Student: What surface does this nanobody cover on its target, a nuclear transport factor 2 family protein from Bacteroidota?

Target: MKKFSFIISILFVSISSNAQSDASTIRDIETVCNYYLIGGTNGDSIMYSKAFAPDGQMRFVRNDTLFNVSLKDFMARMKNSGIKQNRTTKIENIQVFGTAATAKLTIEYPTFFYHDIMGLLKTKDGWKIVSKIFYREDKTK

Starting nanobody: DVQLQASGGGSVQAGGSLRLSCVASQNLDNFYDMGWYRQVPGSQRERVALIDDFFPTYAGSVEGRFTISRDNAKNSIYLQMNNLKPEDSAVYYCRADGDRIYWGQGTQVTVSS

The two are predicted to dock like this:
């Protein structure tokens, strides 16, 4: 009877420790992604800048041409306007591997989507987006 | 309310150039998407070029000949149209997407062979 109770206690400690660590890491990455998503929706360039490592890169293809823009230059395009964008946002999927992670974000405007695939690293200053690739999906036929 | 004022249309011979301008009554930061559309009679408006927060995108038929640009200080976007062809003849409209979709008045472009 005491051995069965002892086994249950060990299992709870093991499960609780792992679940809390994974949930805390996921929450931290969501916070970083939301600096980008909420900052962009609200025209808040100060919040927006918290998301990115400035020496990181944004890459995308338009008209079959590959573009490369530093995340420093990407952030510099954003003004601290305070103007709320007519869009909705979603964090779709987060995968974590030690100090590296990916996050899939969806940004929906009335006539198109952005599909973002973010690469994140855990730095001494916390998690940062170091890579942004994206695709613009138009809703028109 | 938002006003978009388009100008710069006209008549040119094939191979010529025109520059269209669109002046907004508000700061361009109020818009998440801006672009140029064109329409020939009996057809729907087609997107020619757009400029969002990142880089321009062009219709395949104008790629390499047309350039969209943005000047925030003048609240303006432009369409530089080079090496014009008769099939580029249309009414050109500027569009801005913000709290709702805004259209400028059309400006006629006519390219003769």
């Amino acid at each position: 009877m005491k051995k069965f109770s002892f086994i249950i206690s060990i299992l709870f400690v093991s499960i609780s420790s792992n679940a809390q660590s994974d949930a805390s890491t996921i929450r931290d990455i969501e916070t970083v992604c939301n600096y980008y998503l909420i900052g962009g929706t609200n025209g808040d360039s100060i919040m927006y800048s918290k998301a990115f490592a400035p020496d990181g890169q944004m890459r995308f293809v338009r008209n079959d041409t590959l573009f490369n823009v530093s995340l420093k230059d990407f952030m510099a395009r954003m003004k601290n306007s305070g103007i709320k964008q007519n869009r909705t946002t979603k964090i779709e999927n987060i995968q974590v591997f030690g100090t590296a992670a990916t996050a899939k974000l969806t940004i929906e405007y009335p006539t198109f989507f952005y599909h973002d695939i973010m690469g994140l690293l855990k730095t001494k200053d916390g998690w940062k987006i170091v890579s942004k690739i994206f695709y613009r999906e138009d809703k028109t036929k | 309310d938002v006003q978009l004022q388009a100008s710069g249309g006209g008549s040119v011979q094939a191979g010529g150039s025109l520059r269209l301008s669109c002046v907004a009554s508000q700061n361009l930061d109020n818009f998440y998407d801006m672009g140029w559309y064109r329409q020939v009679p009996g057809s729907q408006r087609e997107r020619v070029a757009l400029i969002d927060d990142f880089f321009p995108t062009y219709a395949g038929s104008v790629e390499g000949r047309f350039t969209i640009s943005r000047d925030n200080a003048k609240n303006s976007i432009y369409l530089q149209m080079n090496n014009l062809k008769p099939e580029d003849s249309a009414v050109y409209y500027c569009r801005a997407d913000g709290d709702r979709i805004y259209w400028g008045q059309g400006t006629q472009v006519t390219v003769s062979s």

Tutor: It covers a patch of strands, helix and loops that mixes aromatic and charged side chains. All structures and binding effects here are calculated, and only experiments could confirm them. Numbering runs sequentially along each chain, without an antibody scheme.

The binder's CDR1 lies against target Lys79, Tyr109, Pro110 and Phe112, while its CDR2 meets target Phe60, Arg62, Val69, Phe74 and Arg136. Each round changes the binder and is compared with the parent, the best design so far.

Student: What does Tyr32Pro/Thr57Asp do?

Tutor: Predicted binding is reduced. In the parent, Tyr32 rests against target Tyr109, Pro110 and Phe112, and Thr57 hydrogen-bonds to target Arg62. Proline gives up the aromatic ring and aspartate adds charge, but the variant has no reliable placement to show which matters.

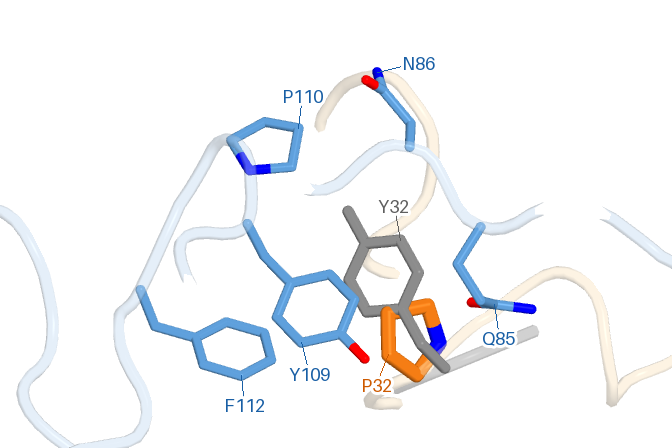
Tyr32Pro is shown near target Tyr109, Pro110 and Phe112, with the old side chain gray, the new one orange and target residues blue. These views use one predicted model apiece and draw its polar contacts as dashes; the text counts only contacts that most of the models share.

Student: And Asn30Asp/Phe54Arg/Tyr58His?

Tutor: Predicted binding is greatly reduced, and the pose is uncertain. Asn30 only grazes target Ile83, and Tyr58 bonds to target Asn63 through backbone. Phe54 sits against target Phe74, so putting a charge on that hydrophobic contact is a plausible cause.

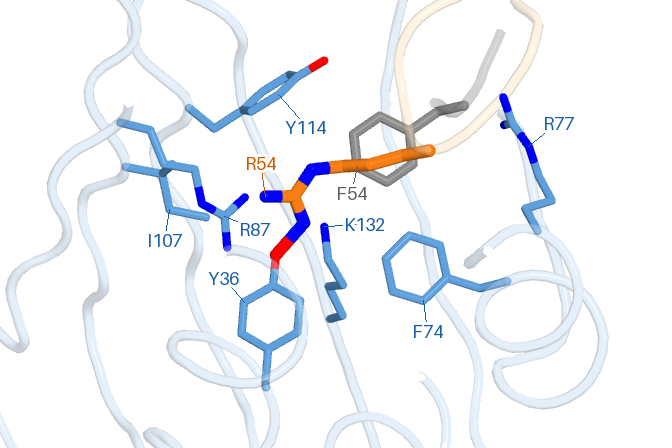
Phe54Arg is shown with target Phe74, Arg77 and Tyr114.

Student: How about Asp33Glu/Asp53Asn?

Tutor: The pair reduces predicted binding. Glu33 keeps the salt bridge to target Arg136 but loses the contact with target Phe112, while position 53 still brushes target Arg77. Binder Leu50 and Asp52 lose their contacts with Arg136, and Phe55 its backbone bond to target Arg62. The longer acid may unsettle this network.

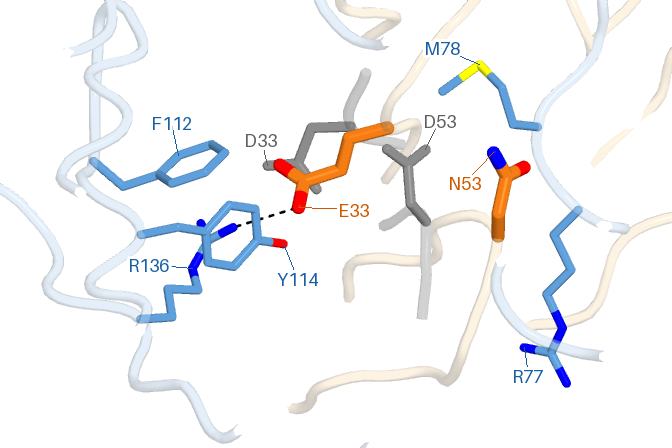
Asp33Glu/Asp53Asn is shown with target Arg77, Phe112 and Arg136.

Student: What happens with Tyr32His/Leu50Trp/Asp52Leu?

Tutor: Again predicted binding is reduced, with no dependable pose. Asp52 forms salt bridges with target Arg62 and Arg136 and a hydrogen bond with target Tyr114, none of which a leucine side chain can make. Tryptophan might also crowd Arg136, where Leu50 rests, and histidine offers a smaller ring than Tyr32.

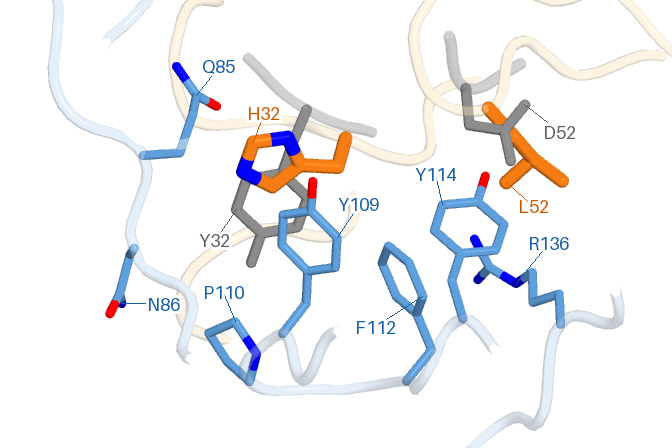
Tyr32His and Asp52Leu are shown with target Tyr109, Phe112, Tyr114 and Arg136.

Student: And Phe55Gly/Asp97Ser/Ile101Val?

Tutor: Predicted binding is reduced, and the complex cannot be modelled reliably. Asp97 and Ile101, in CDR3, hardly reach target Thr111. Phe55 covers target Phe60 and Val69, so deleting its ring seems the likeliest cost.

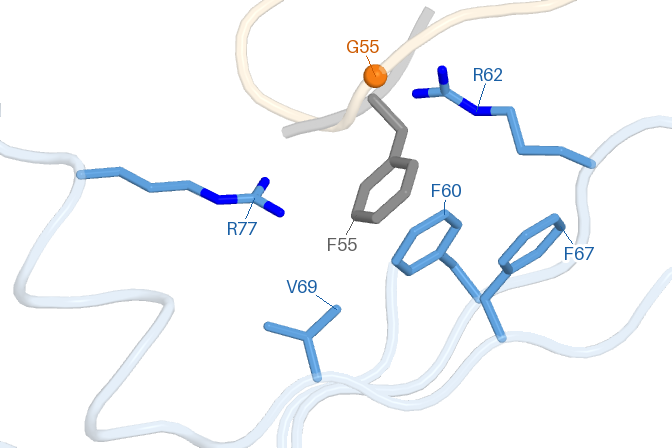
Phe55Gly is shown with target Phe60, Arg62 and Val69.

Student: What about Asp29Glu/Phe54Met?

Tutor: There is a large reduction in predicted binding, and no trustworthy pose. Asp29 lies against target Lys79, and glutamate keeps its charge. Methionine stays hydrophobic but lacks the flat ring that meets target Phe74, so hydrophobicity alone may not suffice.

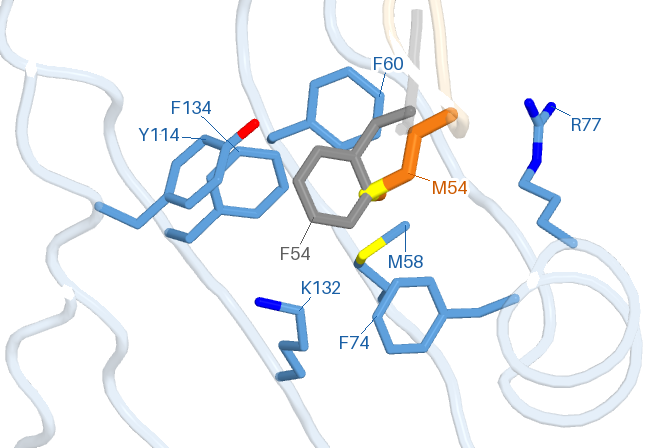
Phe54Met, laid onto the parent's pose, is shown with target Phe60, Phe74 and Arg77.

Student: How does Leu50Asn/Phe54Leu/Thr57Arg fare?

Tutor: Predicted binding is sharply reduced, leaving the placement unclear. Position 54 again loses its ring. Asparagine also replaces the leucine against target Arg136, and Arg57 would bring positive charge beside target Arg62. Any of these could contribute.

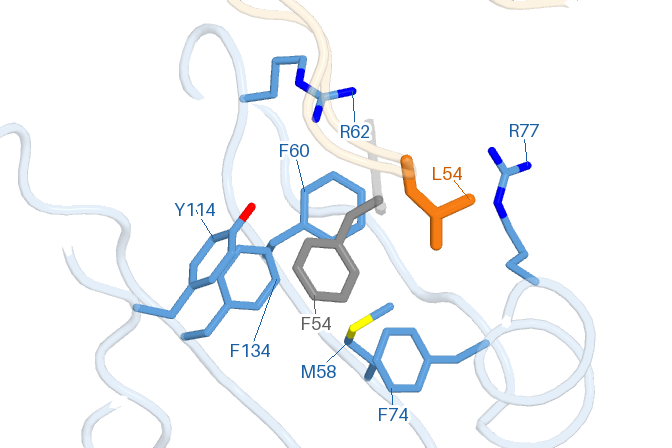
Phe54Leu is shown with target Phe60, Phe74 and Arg77.

Student: And Tyr32Pro/Tyr58Trp/Arg95Glu?

Tutor: This reduces predicted binding, without a convincing pose. The ring at 32 is removed, a bulkier one arrives at 58 beside target Asn63, and the charge reverses at 95, which only skims target Thr111. Their effects cannot be separated.

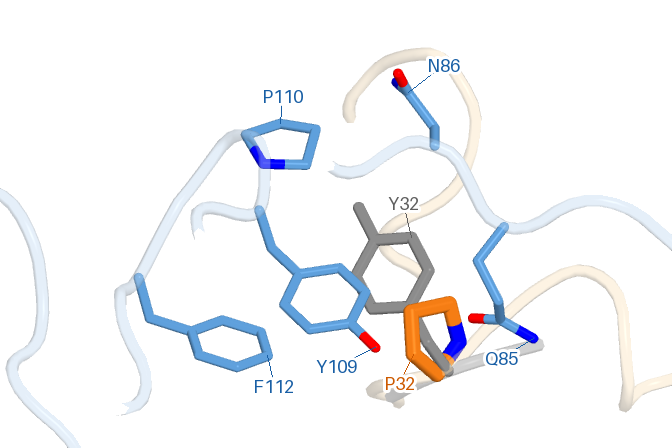
Tyr32Pro is shown with target Gln85, Tyr109, Pro110 and Phe112.

Student: What comes of Pro56Ser/Arg95Ser?

Tutor: Predicted binding is much reduced, and no firm pose emerges. Pro56 has only a marginal contact with target Arg62, as Arg95 has with target Thr111, so contacts do not explain it. Perhaps these residues support the binder's loop shapes.

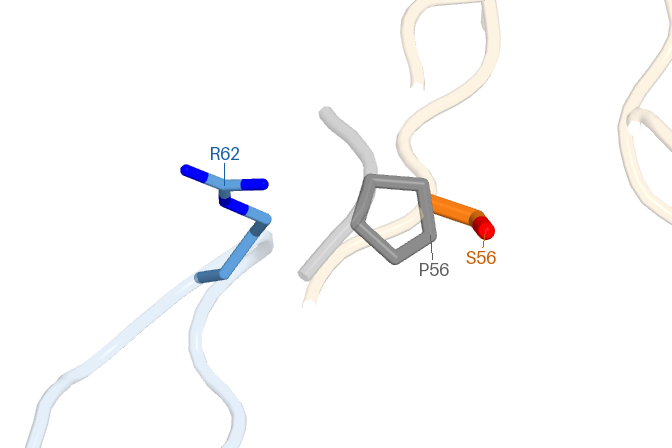
Pro56Ser is shown beside target Arg62.

Student: And Thr57Asp/Asp97Glu/Arg100Gly?

Tutor: Predicted binding is improved, and this becomes the parent. Where Asp97 hardly reached target Thr111, Glu97 lies against it and hydrogen-bonds to its backbone and side chain, plausibly thanks to the extra methylene. Asp57 stays against target Arg62 but loses the hydrogen bond. Position 100 has no steady contact before or after.

Binder Tyr58 also settles against target Asn63, and Ile101 against Thr111. No substitution is tested alone, so the credit is shared.

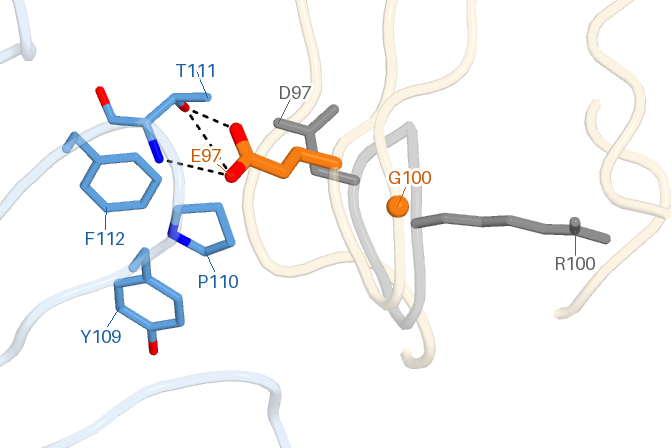
Asp97Glu/Arg100Gly is shown with target Tyr109, Thr111 and Phe112.

Student: On that parent, what does Asp52His/Tyr58Arg do?

Tutor: Predicted binding is reduced, and the nanobody sits differently. Position 52 trades its bonds with target Arg62, Arg136 and Tyr114 for a faint touch on target Arg77. Position 58 leaves target Asn63 and just grazes Gln85. As with leucine earlier, losing the acid at 52 may remove an anchor.

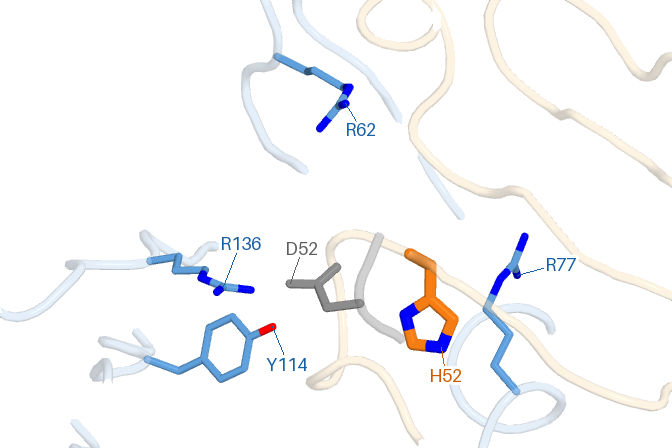
Asp52His is shown with target Arg62, Arg77, Tyr114 and Arg136.

Student: What about Tyr32Phe/Phe55Trp?

Tutor: These greatly reduce predicted binding, and the pose is unresolved. Tyr32, now against target Gln85, Tyr109 and Phe112, loses only its hydroxyl. Phe55 fits among target Phe60, Val69 and Arg77, where tryptophan may be too large. Together with the glycine variant, this suggests that size matters at 55.

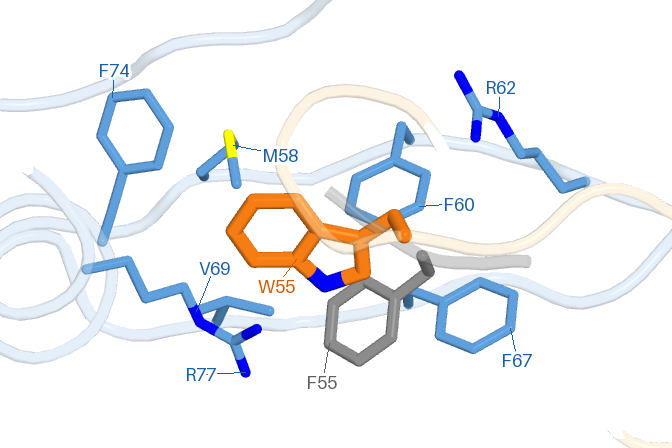
Phe55Trp is shown with target Phe60, Val69 and Arg77.

Student: And Asp29Asn/Arg95Tyr?

Tutor: Predicted binding is heavily reduced, with no credible placement. Asparagine removes a negative charge beside target Lys79. Arg95's slight contact with target Thr111 explains little, though all its replacements, each alongside other changes, fare worse.

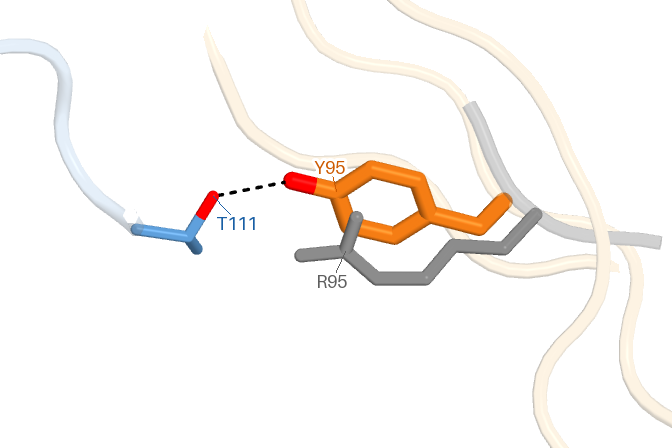
Arg95Tyr is shown beside target Thr111.

Student: How does Tyr32Pro/Asp53Asn turn out?

Tutor: The pair improves predicted binding and is carried forward. Pro32 keeps the contact with target Gln85 but leaves Tyr109 and Phe112, which binder Glu97 now lies against. Binder Gly98 gains a backbone-to-backbone hydrogen bond with target Asn86. Asn53 retains the parent's backbone bond to target Arg77, while Asp52 loses its salt bridge to target Arg136.

Both substitutions appeared earlier in variants that fared worse, so context seems to matter. The smaller proline may make room for CDR3, which could pay off once Glu97 is present.

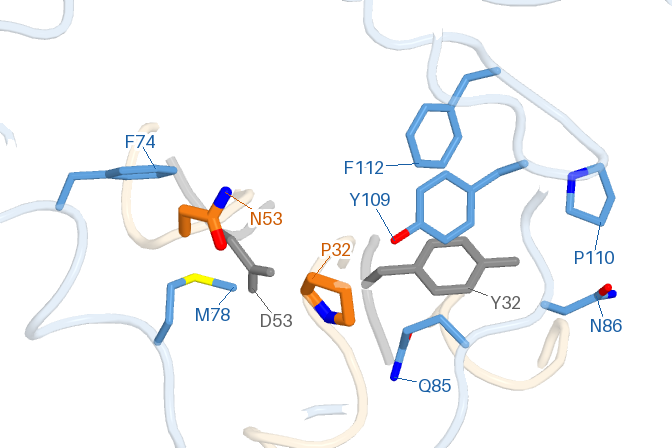
Tyr32Pro/Asp53Asn is shown with target Gln85, Asn86, Tyr109 and Phe112.

Student: And Asn30Arg/Asp99Pro?

Tutor: Predicted binding is improved, so both join the parent. Asn30 only brushed target Ser81, Ile83 and Gln85, whereas Arg30 rests on Ile83 and makes a backbone hydrogen bond with Gln85. Pro99 contacts Ile83, as Asp99 did. Arginine's long aliphatic stem and proline's nonpolar ring may both suit that isoleucine better.

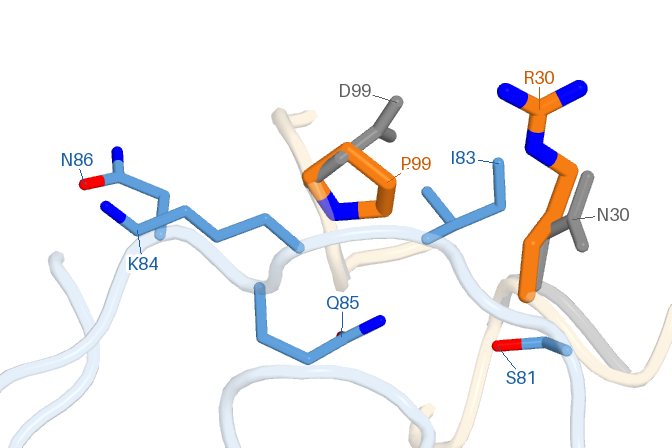
Asn30Arg/Asp99Pro is shown with target Ser81, Ile83 and Gln85.

Student: What does Phe54Glu/Glu97Trp do?

Tutor: Predicted binding is greatly reduced, and the pose becomes unreliable. In this parent, Phe54 lies against target Arg77 and bonds to it through backbone; glutamate offers an opposite charge but no ring. Tryptophan cannot reproduce the carboxylate's hydrogen bonding from Glu97 to target Thr111. Either loss could matter.

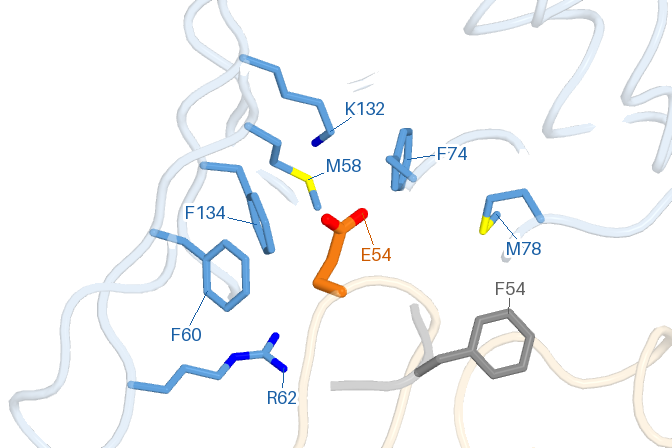
Phe54Glu, laid onto the parent's pose, is shown with target Phe60, Arg62 and Phe74.

Student: Which design is best overall?

Tutor: It is the one carrying Asn30Arg/Tyr32Pro/Asp53Asn/Thr57Asp/Asp97Glu/Asp99Pro/Arg100Gly. Its predicted binding is greatly improved over the start, and its interface is modelled confidently. There, binder Asp57 forms a salt bridge with target Arg62, and Arg95 hydrogen-bonds to target Thr111.

Final nanobody: DVQLQASGGGSVQAGGSLRLSCVASQNLDRFPDMGWYRQVPGSQRERVALIDNFFPDYAGSVEGRFTISRDNAKNSIYLQMNNLKPEDSAVYYCRAEGPGIYWGQGTQVTVSS

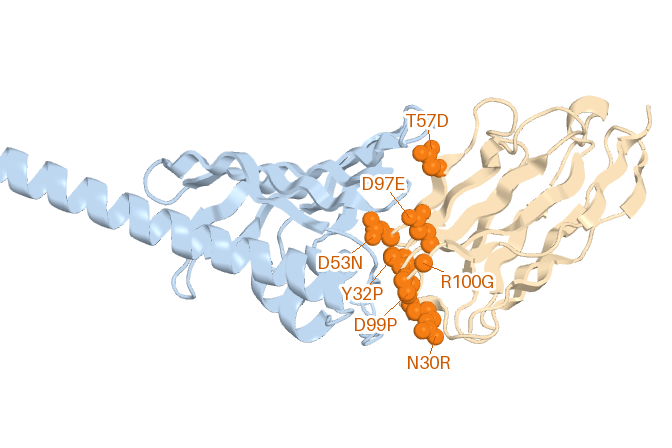
The whole final complex is shown with the target pale blue, the binder pale orange and side chains that differ from the start as orange spheres.

Student: So what does this target want from a binder?

Tutor: The predictions favor phenylalanines at binder positions 54 and 55, the first against target Arg77 and the second over target Met58, Phe60 and Val69. They favor acids facing the target's arginines: Asp52 and Asp57 at Arg62, and Asp33 at Arg136. They also favor Glu97 reaching target Thr111, a compact Pro32 alongside it, and Arg30 and Pro99 against target Ile83.

They disfavor removing the ring at 54, shrinking or enlarging 55, losing the acid at 52, and replacing Asp29 or Arg95. Because substitutions always come in groups, these preferences remain inferences.